# Editing a Minibinder Against TnpV

A leucine flanked by a tryptophan and a methionine sits amid a helical, highly charged site on the target, the TnpV protein from Rhodomicrobium. The starting design, an 82-residue minibinder, meets this site mainly through its first and third helices.

Target sequence: MMKEAMRIESKFATRRKGYLAQSHPALYAELEKTGQLNQHLDEIGRQARQMMERIFEEKKPEIEAIKDAEEGEIKETQAWLMAEEIALHEVVLTL

Starting binder: DEELRKYRAIEIARRYALKFLEALENGDVEAAGRILQIIFDILYEAGLDDEDDESFFRFIRIAVRLYERKKKKKKKKKKKKQ

Structure prediction before any mutation:
Amino acid sequence: MMKEAMRIESKFATRRKGYLAQSHPALYAELEKTGQLNQHLDEIGRQARQMMERIFEEKKPEIEAIKDAEEGEIKETQAWLMAEEIALHEVVLTL
Amino acid sequence: DEELRKYRAIEIARRYALKFLEALENGDVEAAGRILQIIFDILYEAGLDDEDDESFFRFIRIAVRLYERKKKKKKKKKKKKQ
């Protein structure tokens, strides 16, 4: 459980690094020059994971009310995939 | 560069995974199968495996199981009607 959260945060952090290097090179260079890059990336990764979890928790009661096991699994999978998409665009790929 | 290319491929595959689940939800097993093939093609071309994104590949394993179950139900229903 803790290892899964850290892996998700690391994935988001790595994607953020690519975003900054490509789309905001001056900010990237400043963060690297001042030794703040890793701290920034870690914080973004944490924020994105937390947003994913918040989005899923909002959907969780609806999913748990689904009686058909297969439909429930489809909806749960959809919720996690959508939560990641939202967190990616709202936290990681934006300033 | 290679790492960024892989993440962008996963992002595209995730959007297809959402479309795949919609197709399954609508009972369109044929469309779901075509979309699943697109997902596999993206993953293979990019050289991706579960070490690159464990959570996404967990979803892929779930997707395959759901697809096979739906396909089996549809084939069983067709055979029963004959």

Every structure and binding verdict here is computed, not measured. Each step edits the reference, meaning the best design so far. Residues belong to the binder unless marked as the target's.

## Step 1

Q: Should L18M with E54Q be considered a gain-of-binding variant?

A: No, it is predicted to lose much binding. On helix 1, M18 keeps the leucine's contacts with target L81 and M82 and also reaches target E85. On helix 3, Q54 escapes the like charge of target E4 but trades a salt bridge with target R7 for a hydrogen bond. This step cannot divide the cost between the edits.

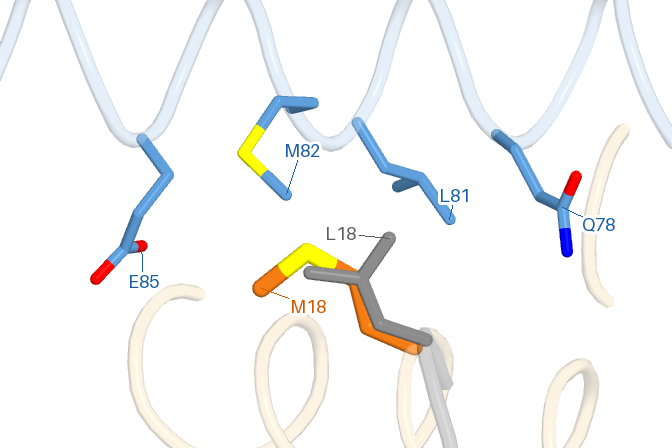
L18M beside target Q78, L81, M82 and E85, with the old side chain gray, the new one orange and target residues blue. Throughout, dashed lines are the polar contacts of just the one model drawn; a bond that most other predictions lack is treated as absent in the text.

## Step 2

Q: Does L4N with E25D improve binding to the target?

A: No, the prediction is a regression. On helix 1, L4 rests against target R15 and G18, whereas N4 only grazes that glycine. D25 keeps the salt bridge to target K75 but loses the hydrogen bond to target Q78, plausibly because aspartate is shorter.

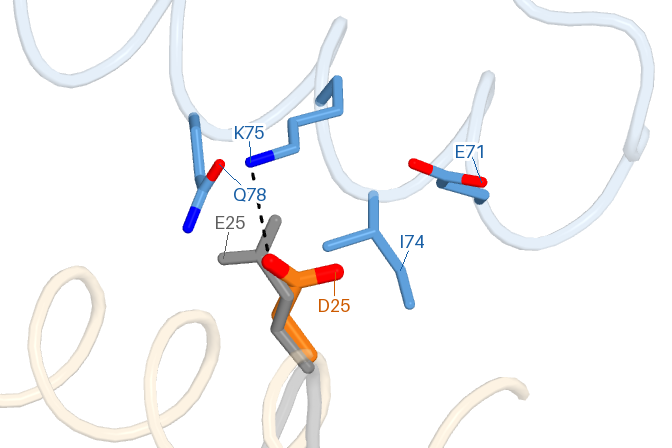
E25D with target E71, I74, K75 and Q78.

## Step 3

Q: Does I62F with L66W bind more tightly than the reference?

A: No, it is predicted to bind far less tightly. Both helix 3 rings add contacts: F62 reaches target I74, and W66 hydrogen-bonds to target E70. However, L21 leaves target T77 and R58 loses its salt bridge to target E4, suggesting that the bulk disturbs the wider fit.

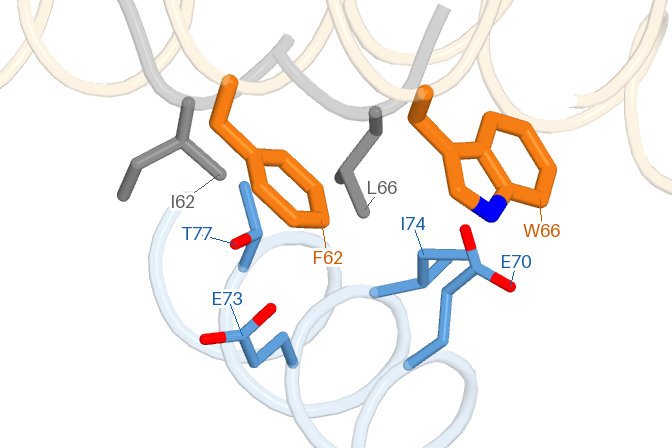
I62F and L66W near target E70, E73, I74 and T77.

## Step 4

Q: Is L66F alone a gain-of-binding variant?

A: No, it loses predicted binding. Like leucine, F66 lies against target E70 and I74, and I62 now meets that isoleucine too. But L18 loses target L81, L21 loses target T77, and E25 loses its hydrogen bond to target Q78. A ring here may unseat helix 1.

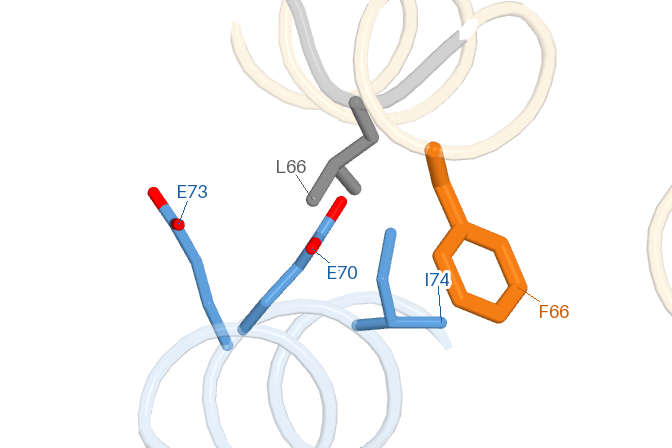
L66F beside target E70, E73 and I74.

## Step 5

Q: Does D53E represent an improvement in binding?

A: No, a large regression is predicted. Loop residue D53 packs against target K11 and forms a salt bridge with it, while E53 scarcely reaches it. L18 also loses target M82, and R58 its bridge to target E4. Since the charge is unchanged, side-chain length probably matters.

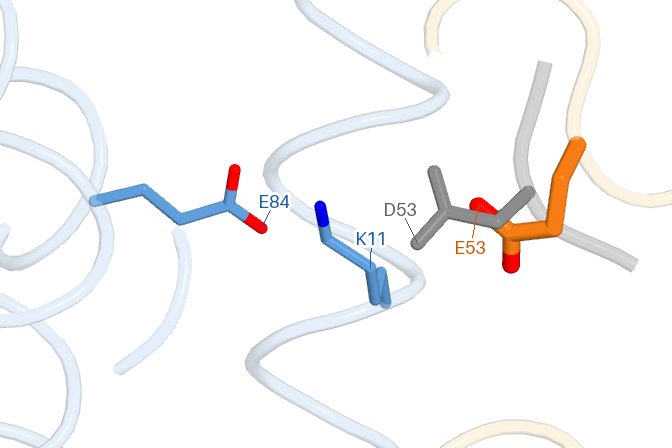
D53E with target K11 and E84.

## Step 6

Q: Does L66K hold the target more tightly than the reference?

A: No, far less tightly, by prediction. The complex has no reliable modelled arrangement, so new contacts cannot be read. Lysine might seem suited to target E70, but L66 also covers the hydrophobic target I74, likely a poor neighbor for a charge.

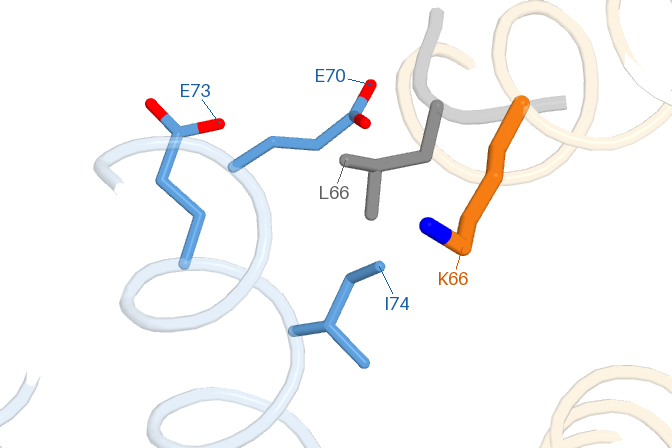
L66K with target E70, E73 and I74.

## Step 7

Q: Should L18Q with F56S count as a gain of binding?

A: No, predicted binding falls steeply. L18 and helix 3's F56 both press on target L81, but Q18 only brushes target Q78, and S56 hardly meets target L81. The binder shifts, gaining contacts at target I74 and D68 while the start of helix 1 loses others at target T14 and R15. Polar replacements probably weaken a hydrophobic anchor.

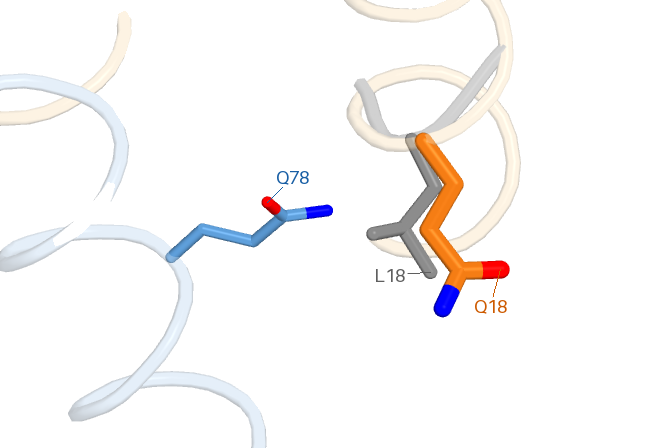
L18Q near target Q78, with the old binder laid onto the new pose.

## Step 8

Q: Is R15Y with R65Y an improvement in binding?

A: No, it is a severe computed regression. In the reference, binder R15 on helix 1 forms a salt bridge with target E85, and R65 on helix 3 with target E73. Neutral tyrosines cannot supply these charge pairs, a likely cause, although the variant cannot be placed with confidence.

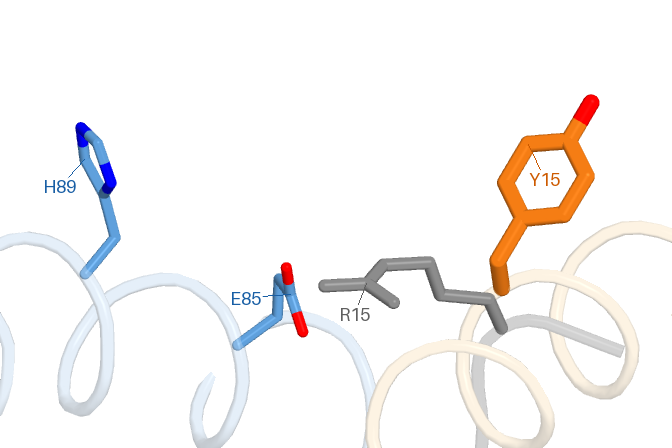
Binder edit R15Y with target E85 and H89.

## Step 9

Q: Does L4I with K70E bind more tightly than the reference?

A: No, it is expected to bind much less tightly. I4 keeps target G18 but loses target R15. On helix 3, binder K70 lies against target E70, while its replacement finds no lasting contact, perhaps because the glutamates repel. Despite some new packing by R8 and I62, contacts from L18, L21 and E25 also suffer.

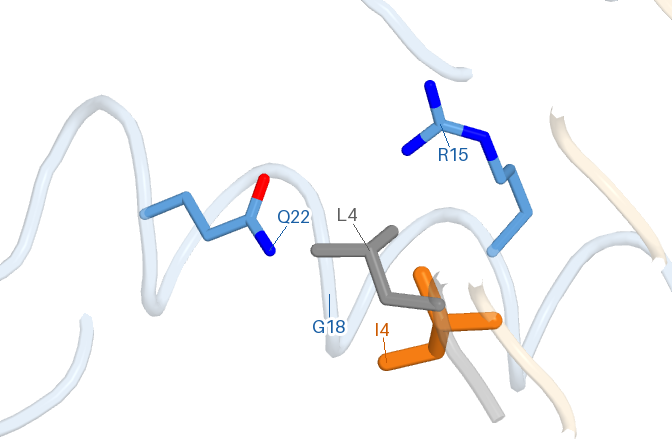
L4I near target R15, G18 and Q22.

## Step 10

Q: Should L18Y be considered a gain-of-binding variant?

A: No, the predicted loss is large. Leucine nestles against target L81 and M82, whereas tyrosine merely skims them and target E85. New hydrogen bonds, from R14 to the target L81 backbone and from S55 to target K11, do not compensate. The ring appears to fit this patch poorly.

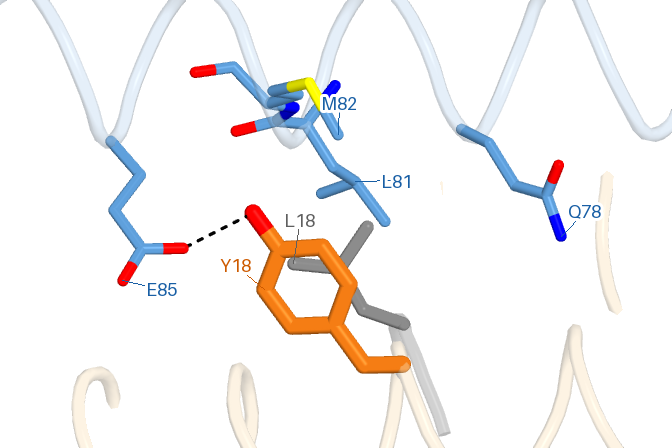
L18Y beside target Q78, L81, M82 and E85.

## Step 11

Q: Does S55T improve binding?

A: No, it is a predicted regression. S55, on helix 3, only grazes target E4 and K11, and T55 has no consistent partner. Threonine's branching may suit the helix less, but the contacts do not explain the loss.

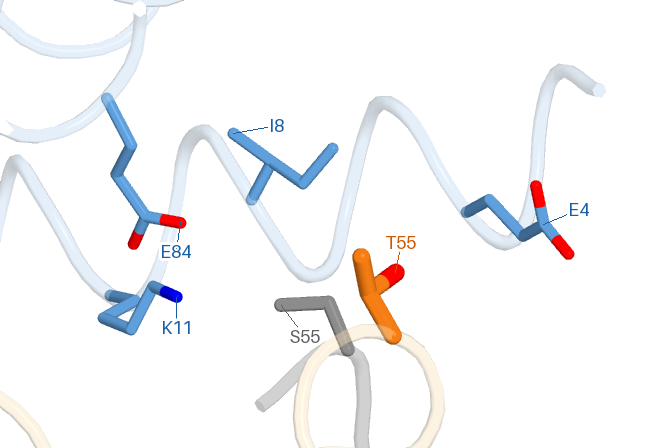
S55T with target E4, I8, K11 and E84.

## Step 12

Q: Does Y7F with E11D bind more tightly than the reference?

A: Yes, it is predicted to bind more tightly, and it becomes the reference. On helix 1, the ring at position 7 keeps target T14 and exchanges target K11 for target R15. D11 retains the salt bridge to that arginine but no longer packs against it or target L88.

Elsewhere, S55 gains a hydrogen bond to target K11, E3 and L4 lose some packing, and R14 replaces R8 near the like charge of target R15. A better fit around that arginine is plausible, though neither edit is tested alone.

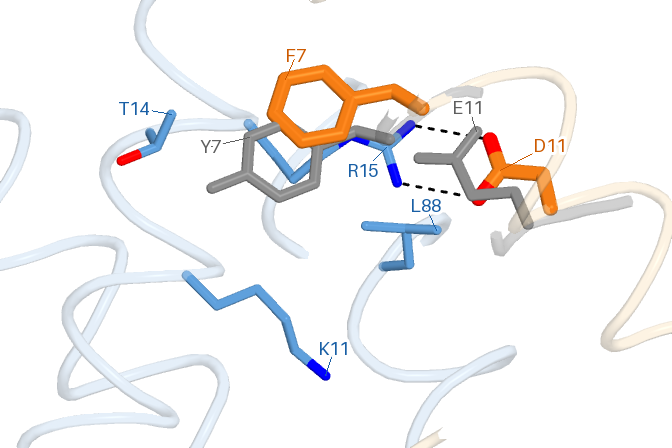
Y7F and E11D with target K11, T14, R15 and L88.

## Step 13

Q: Is K70I a gain-of-binding variant?

A: No, predicted binding is about neutral, and the edit is dropped. I70 only brushes target E70 and I74. Neighboring R69 gains packing and a salt bridge with target E70, which may offset the lysine's lost contact.

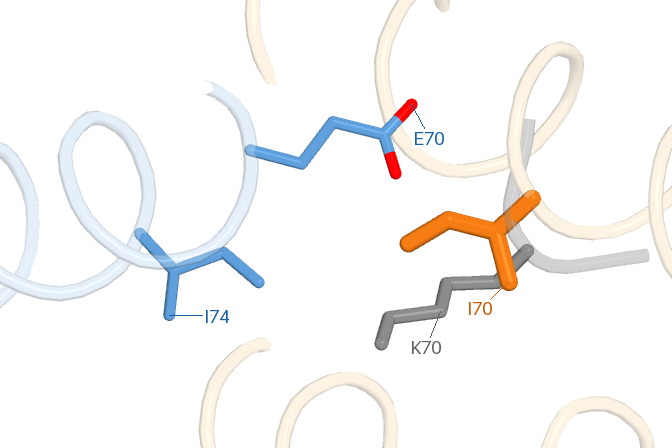
K70I near target E70 and I74.

## Step 14

Q: Does L4M with E25Y represent an improvement?

A: Yes, binding is predicted to improve, and both edits join the reference. M4 keeps target Q22 and adds target G18. Y25 gives up a salt bridge and a hydrogen bond to lie against target E71, I74 and K75. E22 takes over hydrogen bonding to target Q78, and L24 meets target I74. Broader packing probably helps, though the credit belongs to the pair.

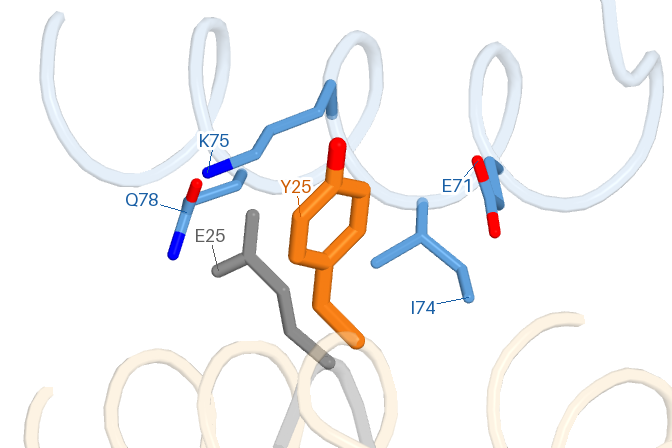
E25Y beside target E71, I74, K75 and Q78.

## Step 15

Q: Does D11N bind more tightly than the reference?

A: No, its modelled binding is far weaker. The salt bridge to target R15 disappears, leaving N11 in faint contact with target L88. Asparagine is nearly the size of aspartate, which points to the negative charge as the useful feature.

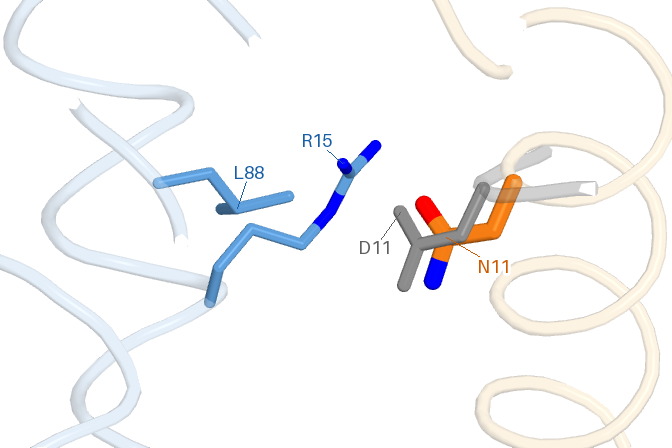
D11N with target R15 and L88.

## Step 16

Q: Should F59H be considered a gain-of-binding variant?

A: Yes, it gains predicted binding and is carried forward. On helix 3, H59 keeps target T77 and L81 and adds target W80. F56 regains target L81, R69 replaces K70 against target E70, and E54 nears the like-charged target E4. A smaller, more polar ring may settle better beside the tryptophan.

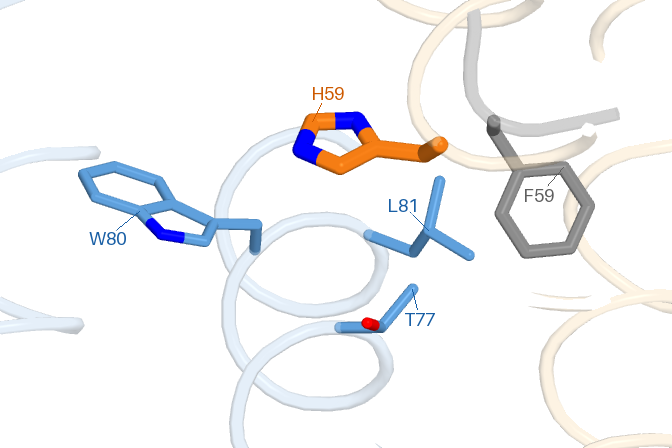
F59H near target T77, W80 and L81.

## Step 17

Q: Does L24M improve binding?

A: No, computed binding is neither clearly better nor worse, so L24 stays. Either side chain reaches from helix 1 to target I74, apparently offering equivalent hydrophobic contact.

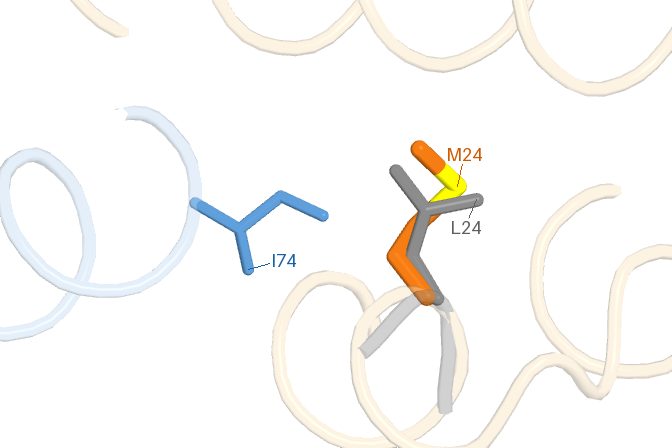
L24M beside target I74.

## Step 18

Q: Does E3Q with E54Q bind more tightly than the reference?

A: No, it is predicted to bind about as tightly, and neither edit is kept. Position 3, on helix 1, just grazes target T14 either way. Q54 removes a like charge near target E4 and packs against target R7 with a hydrogen bond. This tolerance casts suspicion on L18M in step 1, although the reference differs and its E54 already lacks the salt bridge.

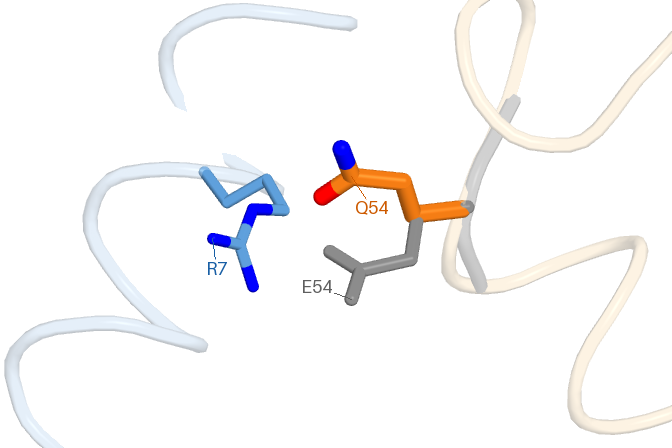
E54Q with target R7.

## What the target wants

The best design carries L4M, Y7F, E11D, E25Y and F59H. It is predicted to bind far better than the start, with a confidently modelled interface.

Final binder: DEEMRKFRAIDIARRYALKFLEALYNGDVEAAGRILQIIFDILYEAGLDDEDDESFFRHIRIAVRLYERKKKKKKKKKKKKQ

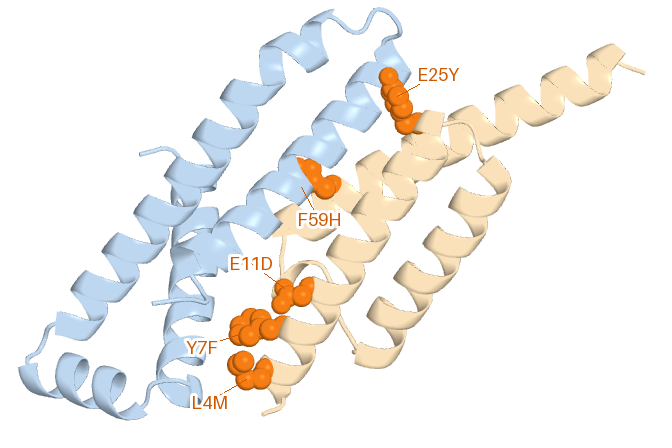
The whole final complex, with the target pale blue, the binder pale orange and side chains that differ from the start as orange spheres.

The predictions favor a largely hydrophobic center: leucine at 18 against target L81 and M82, leucine at 66 against target I74, and histidine at 59 beside target W80. L21 and F56 add packing, and position 24 accepts leucine or methionine. Tyrosine at 25 is favored together with methionine at 4, though only the tyrosine keeps clear contacts in the final model.

Around that center, they favor complementary charges, especially an acid at 11 for target R15 and aspartate at 53 for target K11, with serine nearby at 55. Binder R14, R15 and R65 pair with target glutamates, though none is tested alone.

They disfavor large rings or lysine at 66, tyrosine at 18, asparagine at 11, glutamate at 53 and threonine at 55. Paired edits also caution against making 18 and 56 polar or replacing the arginines at 15 and 65 with tyrosines.